Researcher: The binder covers a mostly helical surface of a four helix bundle protein from Candidatus Marinimicrobia, where hydrophobic side chains lie among charged ones.

The target is: MAFASKFEELTIWQDARLIVNLIYKETSKLSDFNFTNQIQRAAISIMNNIAEGFDRNNQRGFKYFLRIAKASAAEVKSMSYIAEDLQYLPKEKSESLRVILDELARKIGSLVRSIR

The starting design, a 93-residue minibinder, is: NEEEEDNNIERKLIKILEAMRELMKEMRKFYDDPEERKIVAKVLLKFMIKARDAVRADPDMDDEEFEKLVEESKEDAKKELKEEIEKYRKKKQ

In silico complex, binder last:
Amino acid sequence: MAFASKFEELTIWQDARLIVNLIYKETSKLSDFNFTNQIQRAAISIMNNIAEGFDRNNQRGFKYFLRIAKASAAEVKSMSYIAEDLQYLPKEKSESLRVILDELARKIGSLVRSIR
Amino acid sequence: NEEEEDNNIERKLIKILEAMRELMKEMRKFYDDPEERKIVAKVLLKFMIKARDAVRADPDMDDEEFEKLVEESKEDAKKELKEEIEKYRKKKQ
């Protein structure tokens, strides 16, 4: 994009990175490896699809991967409810995570709409 | 073309998550017992993973086939939940 020369400069990528770090912090001590693997991979997918979309260096490619990143954010949000139900995350932390994910999804959606 | 295929995949993934929310509402009656709540959570996770993986494995799945997949998966989840709740309640006696 014109205002960024590397994907690391994108605020959506930086936000995704913070979400990945938060997910690992809260899930790394859990013994339920199937759940942990799935939520961590979904979170990483947000970050990596933003980066891959940017590096495609064309608007169609960027929109393509941003949409996948947004769907991955919805997946992590859905899994945060499962984490709460399994008592892997306290309700307060689950709710805080969902607010952050909603904000990121909104930013990604806005960027997709701005690409014509 | 890639954009059309990805829009179909994104749309279907979002619909799977909506179906999961619907199942969650129907299963709320099991939330009072922490162990039954965990059973619900595991059944819902399995539903999401199976449906998501099926869509990703067949990105050209038409809408009729997709709707059938989702409905069959929902019914499988309800059946599994009933069986697992019954097993748990019998062990508890």
């Amino acid at each position: 994009m014109a205002f960024a020369s590397k994907f690391e400069e994108l605020t959506i990528w930086q936000d995704a990175r913070l979400i990945v770090n938060l997910i690992y912090k809260e899930t790394s001590k859990l013994s339920d490896f199937n759940f942990t693997n799935q939520i961590q991979r979904a979170a990483i997918s947000i970050m990596n699809n933003i980066a891959e979309g940017f590096d495609r260096n064309n608007q169609r490619g960027f929109k393509y991967f941003l949409r996948i990143a947004k769907a991955s954010a919805a997946e992590v949000k859905s899994m945060s409810y499962i984490a709460e139900d399994l008592q892997y995350l306290p309700k307060e932390k689950s709710e805080s995570l969902r607010v952050i994910l909603d904000e990121l999804a909104r930013k990604i959606g806005s960027l997709v709409r701005s690409i014509r | 073309n890639e954009e059309e295929e990805d829009n179909n995949i994104e749309r279907k993934l979002i619909k799977i998550l909506e179906a999961m929310r619907e199942l969650m509402k129907e299963m709320r009656k099991f939330y009072d017992d922490p162990e039954e709540r965990k059973i619900v959570a595991k059944v819902l996770l399995k539903f999401m993973i199976k449906a998501r993986d099926a869509v990703r494995a067949d990105p050209d799945m038409d809408d009729e086939e997709f709707e059938k997949l989702v409905e069959e998966s929902k019914e499988d989840a309800k059946k599994e939940l009933k069986e697992e709740i019954e097993k748990y309640r019998k062990k508890k006696q």

How do they meet?

Modeller: The binder's first helix runs past the target's Arg67, Ala74, Tyr81 and Ile82, and its second past Phe35, Gln38, Glu75, Met79, Asp85 and Leu86. All the structures and binding changes here are computer predictions, not measurements. Each variant is built on the best design so far, the incumbent, and compared with it.

Researcher: The binder's Leu45, in the second helix, rests against the target's Phe35. What does L45I do?

Modeller: Computed binding goes down. Ile45 keeps Phe35 and reaches the target's Gln38 and Met79, but the binder moves, and its Arg37 loses a salt bridge to the target's Asp85. Isoleucine branches closer to the backbone, which may seat the helix less well.

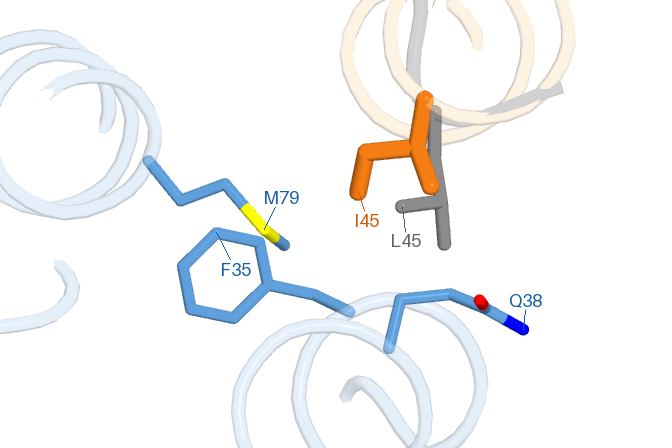
L45I beside the target's Phe35, Gln38 and Met79, with the old side chain gray, the new one orange and target residues blue. Dashes in these pictures mark polar contacts in a single prediction; the text follows the consensus of the predictions, so the two can differ.

Researcher: One turn along, the binder's Ile49 touches the target's Gln38. How does I49H fare?

Modeller: It is predicted to diminish binding. His49 hydrogen-bonds to Gln38, but the binder settles differently and its Tyr31 loses a hydrogen bond to the target's Asp85. The local gain probably fails to pay for the disturbance elsewhere.

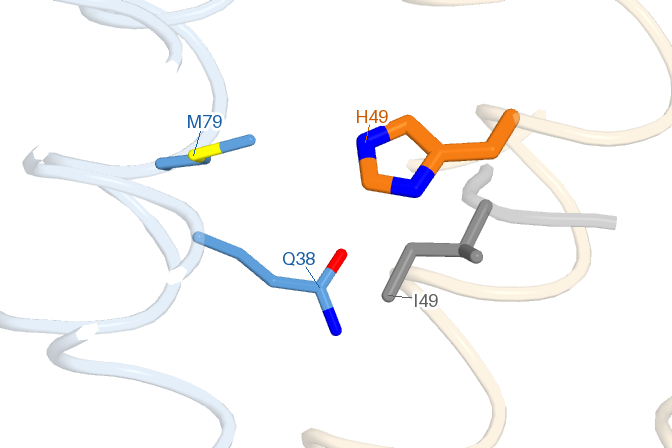
I49H with the target's Gln38 and Met79.

Researcher: In the first helix, the binder's Glu10 lies against the target's Arg67. What about E10M?

Modeller: Predicted affinity falls sharply, and the binder can no longer be placed reliably. An acid near that arginine may help orient the helix, but there are no trustworthy new contacts to confirm this.

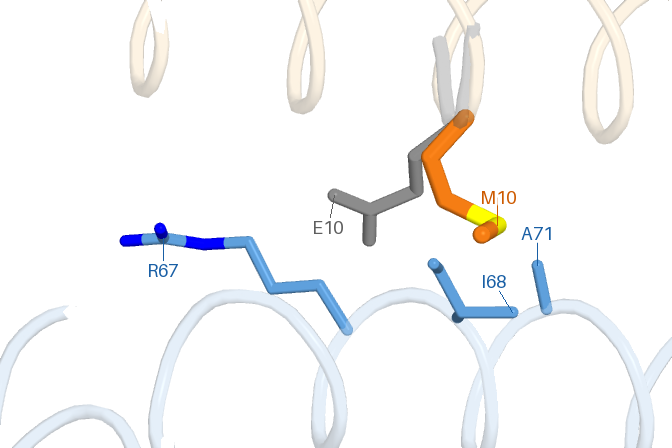
E10M overlaid on the earlier pose, with the target's Arg67, Ile68 and Ala71.

Researcher: The binder's Leu17, midway along that helix, covers the target's Ala74 and Glu75. And with L17G?

Modeller: The modelled interaction gets weaker. Gly17 only grazes the target's Ser78, and the binder slips into another position. Glycine likely leaves a gap over the small alanine, and it also tends to loosen helices.

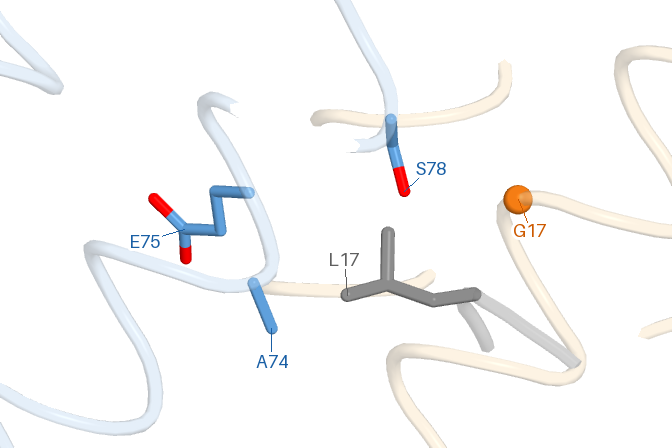
L17G with the target's Ala74, Glu75 and Ser78.

Researcher: Further along, the binder's Met24 leans on the target's Tyr81. What happens with M24R?

Modeller: This swap is predicted to boost binding greatly, and the variant becomes the incumbent. Arg24 keeps the Tyr81 contact and adds a salt bridge to the target's Asp85. Its long stem can apparently do methionine's job while its positive tip reaches the acid.

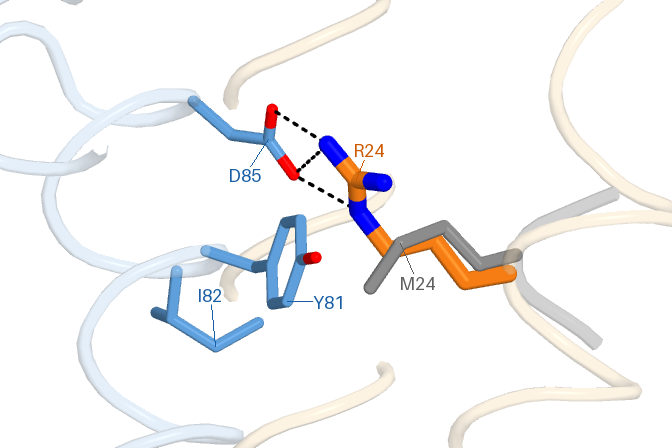
M24R with the target's Tyr81, Ile82 and Asp85.

Researcher: A turn back, the binder's Met20 sits against the target's Ile82. How does M20F compare?

Modeller: Computed binding goes down steeply. Phe20 touches the target's Ser78 and Ile82, but the binder is displaced and its Arg37 loses salt bridges to the target's Glu84 and Asp85. A rigid ring probably cannot fit where flexible methionine does.

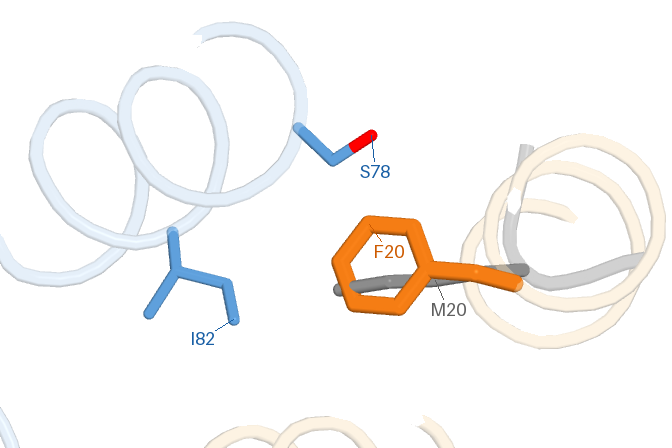
M20F with the target's Ser78 and Ile82.

Researcher: In the incumbent's second helix, Met48 contacts the target's Met79. What does M48L give?

Modeller: Predicted affinity is about the same, so the incumbent stays. Leu48 still meets Met79, although the binder's Leu44 comes away from the target's Ile82. The two similarly sized hydrophobic side chains seem interchangeable here.

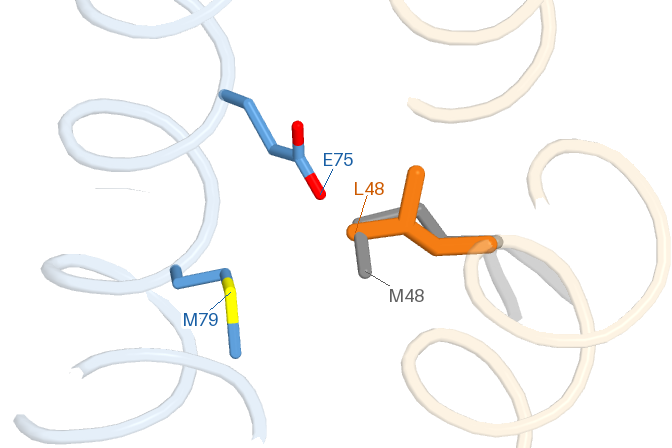
M48L with the target's Glu75 and Met79.

Researcher: Asn1, at the tip of the binder's opening loop, has no lasting contact with the target. What about N1K?

Modeller: Computed binding hardly moves, and the swap is left behind. Lys1 finds no partner either. The binder's Asn7 gains a hydrogen bond to the backbone of the target's Tyr64, with no evident benefit.

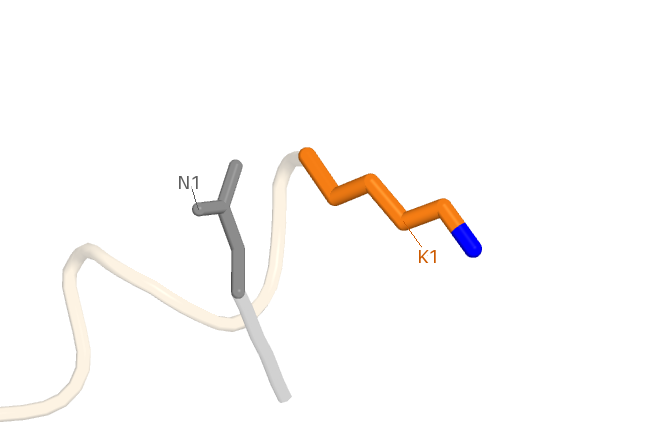
N1K, with no target residue close enough to draw.

Researcher: The binder's Arg24 touches the target's Tyr81 and pairs with its Asp85. What follows from R24S?

Modeller: The variant is expected to be a weaker binder. Ser24 engages neither residue, and the binder's Arg37 loses its salt bridge to the target's Glu84. Serine is uncharged and presumably too short to span the gap.

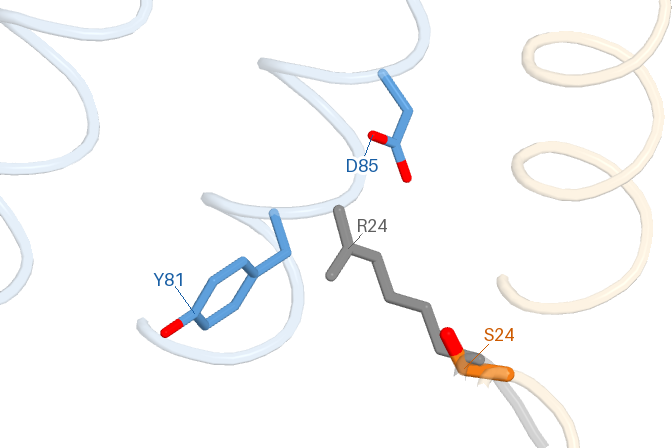
R24S with the target's Tyr81 and Asp85.

Researcher: Take the binder's Met48 again, against the target's Met79. How does M48Y do?

Modeller: Predicted affinity rises, making this the incumbent, with both M24R and M48Y. Tyr48 keeps Met79, lies against the target's Glu75 and hydrogen-bonds to it. A ring tipped with a hydroxyl plausibly suits a spot where a hydrophobic residue adjoins an acid. Elsewhere, the binder's Glu10 leaves the target's Arg67 and gains contact with Ala71.

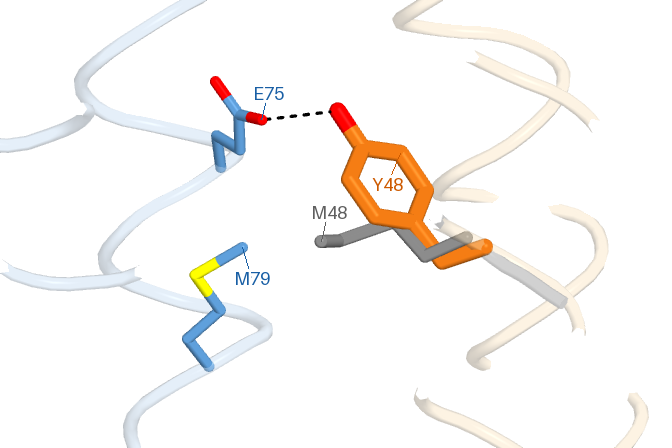
M48Y with the target's Glu75 and Met79.

Researcher: Next door, the binder's Ile49 still touches the target's Gln38. What is the effect of I49L?

Modeller: The modelled interaction is essentially unchanged, and Ile49 stays. Leu49 makes the same contact with Gln38. Together with the histidine result, that suggests a medium aliphatic side chain fits here, whichever way it branches.

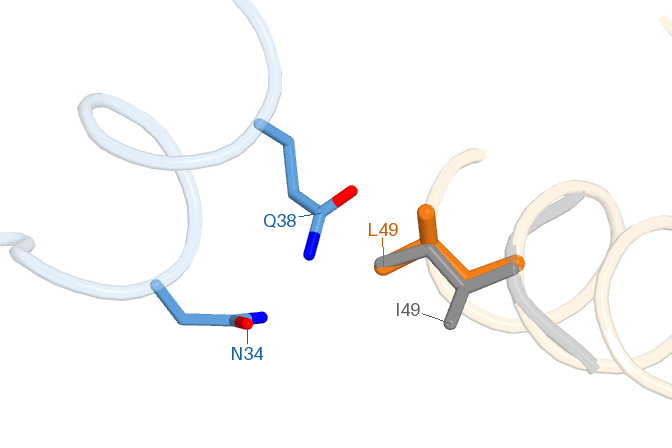
I49L with the target's Asn34 and Gln38.

Researcher: The binder's Tyr48 contacts the target's Met79 and hydrogen-bonds to its Glu75. What does Y48F do?

Modeller: Computed binding goes down. Phe48 still touches Glu75, but both the hydrogen bond and the Met79 contact disappear. Since only the hydroxyl is removed, that group likely matters, both for bonding and for positioning the ring.

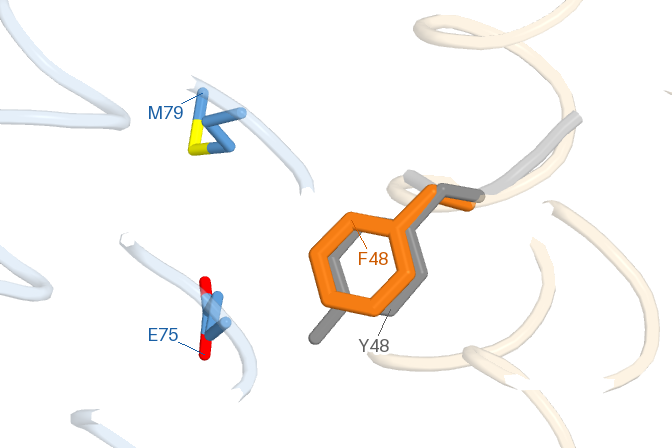
Y48F with the target's Glu75 and Met79.

Researcher: Glu2, in the binder's opening loop, has no regular partner on the target. How about E2Q?

Modeller: Predicted affinity stays roughly level, so the incumbent stands. Gln2 does reach the target's Arg60, but a contact from a probably mobile chain end seems to add little.

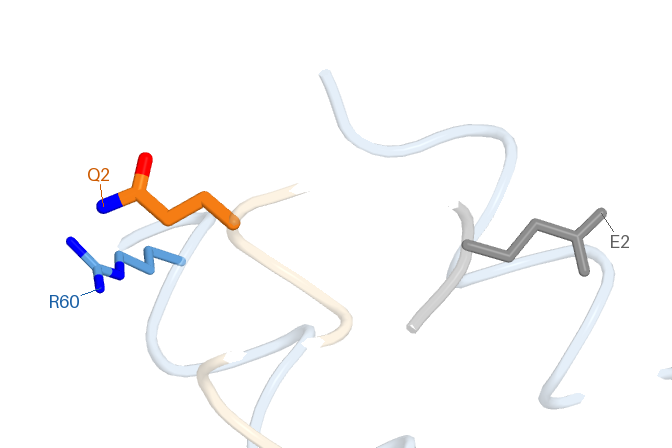
E2Q with the target's Arg60.

Researcher: Back at the binder's Arg24, with its Tyr81 contact and Asp85 salt bridge on the target, what comes of R24Y?

Modeller: The modelled interaction gets much weaker. Tyr24 hydrogen-bonds to Asp85 and touches the target's Ile82 in place of Tyr81. The binder also repositions, costing its Asn7 the hydrogen bond to the target's Tyr64 backbone. A stiff, neutral ring appears a poor substitute for a flexible, charged side chain.

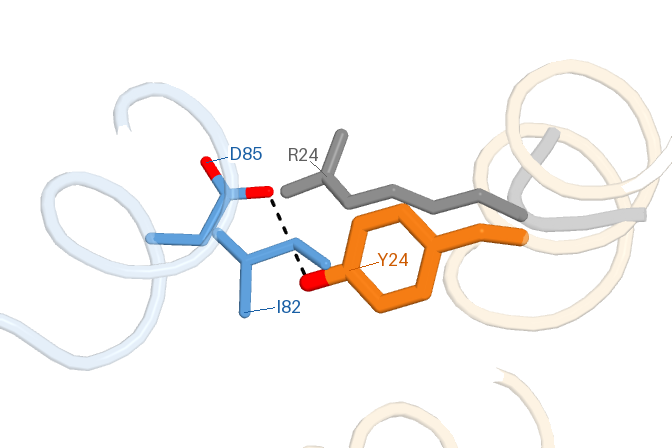
R24Y with the target's Ile82 and Asp85.

Researcher: The binder's Leu45 still rests against the target's Phe35. What about L45G?

Modeller: It is predicted to diminish binding severely, and no dependable arrangement of the complex emerges. Glycine offers Phe35 no side chain and may destabilize the helix. Given the isoleucine result, both leucine's bulk and its shape seem to matter.

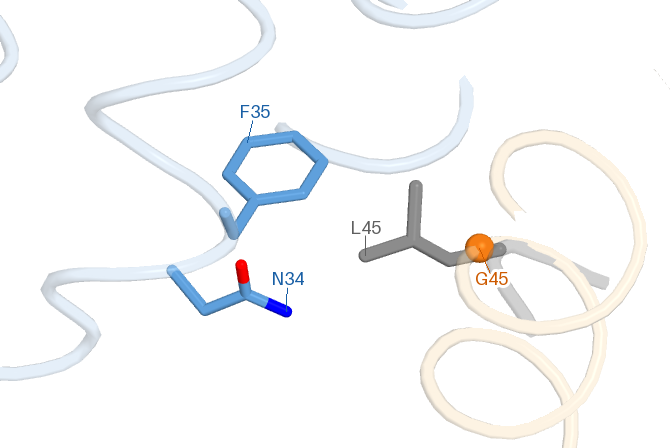
L45G with the target's Asn34 and Phe35.

Researcher: Ala19 is in the binder's first helix and makes no consistent target contact. How does A19T fare?

Modeller: No real change in binding is predicted, and the swap is not kept. Thr19 also stays clear of the target, which probably explains why the extra bulk is tolerated.

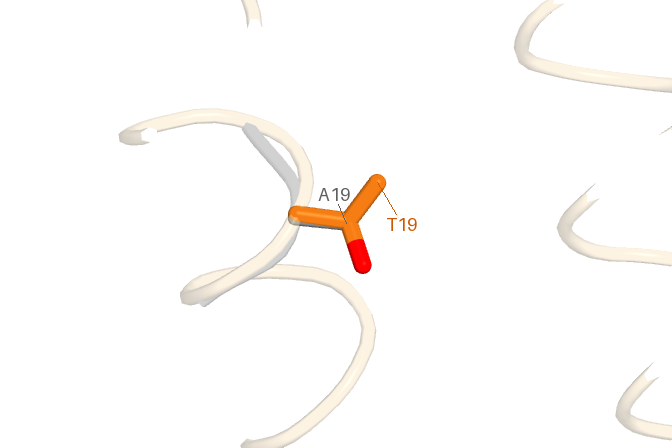
A19T, with no target residue near enough to show.

Researcher: In the second helix, the binder's Ala41 sits among the target's Ile82, Asp85 and Leu86. What happens with A41K?

Modeller: Predicted affinity falls a long way, and the binder's placement becomes uncertain. Lysine could in principle pair with Asp85, but there is likely no room for it where the helices approach so closely.

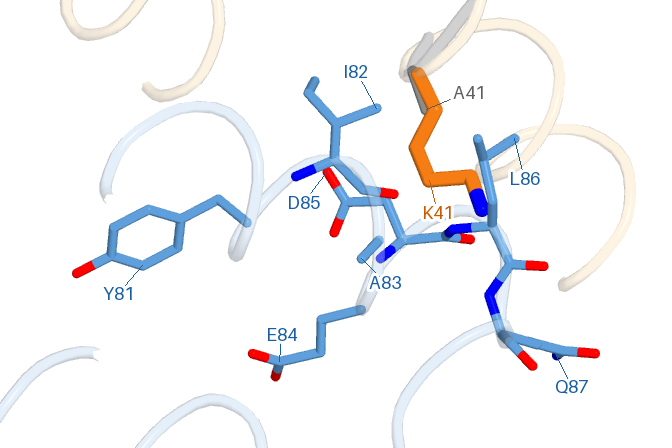
A41K overlaid on the earlier pose, with the target's Tyr81 through Gln87.

Researcher: Glu4, in the binder's opening loop, just brushes the target's Arg67. What does E4Q change?

Modeller: Computed binding holds about steady, leaving the incumbent in place. Gln4 loses that faint contact, so the charge here appears dispensable.

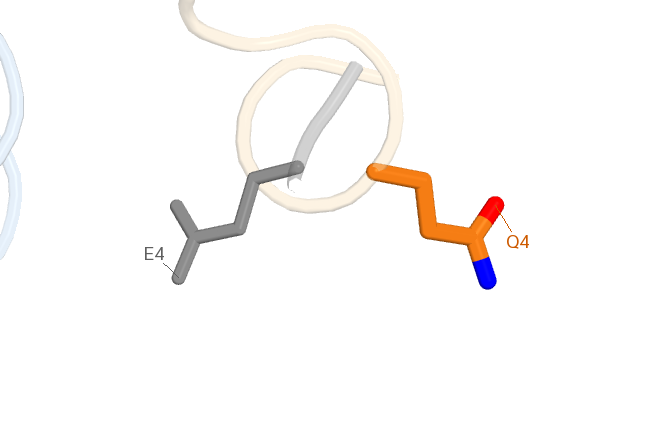
E4Q, with no target residue within drawing range.

Researcher: The binder's Ala41 remains against the target's Ile82, Asp85 and Leu86. How does A41I compare?

Modeller: The variant is expected to be a far weaker binder, with no convincing docked position. Hydrophobic isoleucine fares as poorly as charged lysine, which points to size as the problem.

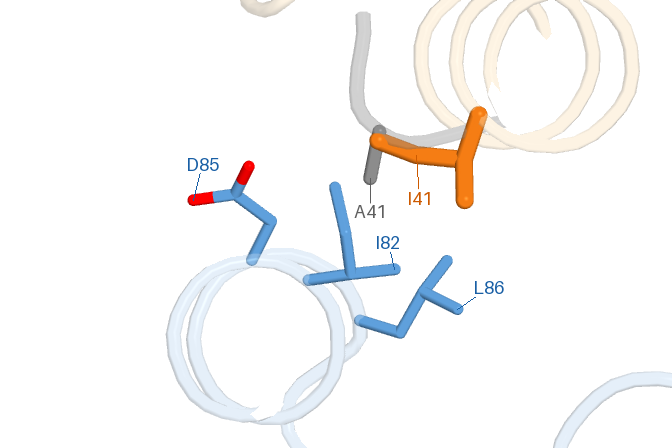
A41I with the target's Ile82, Asp85 and Leu86.

Researcher: Which design comes out best overall?

Modeller: The one carrying M24R/M48Y. Its interface is confidently modelled, and its predicted binding is far stronger than the starting design's.

Its sequence is: NEEEEDNNIERKLIKILEAMRELRKEMRKFYDDPEERKIVAKVLLKFYIKARDAVRADPDMDDEEFEKLVEESKEDAKKELKEEIEKYRKKKQ

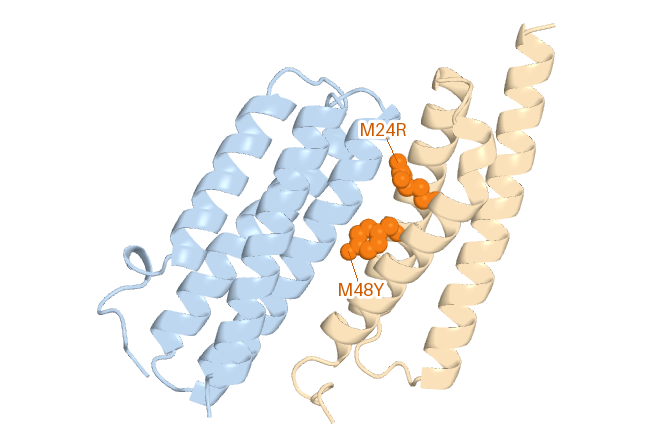
The whole final complex, with the target pale blue, the binder pale orange and the side chains changed by M24R/M48Y as orange spheres.

Researcher: What does this target want from a binder?

Modeller: The predictions favor close hydrophobic packing, with polar tips that reach the target's acids. Binder position 24 does best with arginine, spanning the target's Tyr81 and Asp85, and position 48 with tyrosine, linking its Met79 and Glu75. The packing favors the binder's Leu17 over the target's Ala74, flexible Met20 against Ile82, Leu45 against Phe35, and isoleucine or leucine at 49 beside Gln38. Binder position 41 should stay small, and Glu10 is worth keeping, though its role is less clear. The binder's Tyr31, Arg37 and Arg52 also bond to the target's acids, but no swap tests them.

The predictions argue against glycine at binder positions 17 and 45, rings at 20, 24 and 49, and added bulk at 41. Swaps at 1, 2, 4 and 19 make little difference. A new contact tends not to help when the rest of the binder has to move to accommodate it.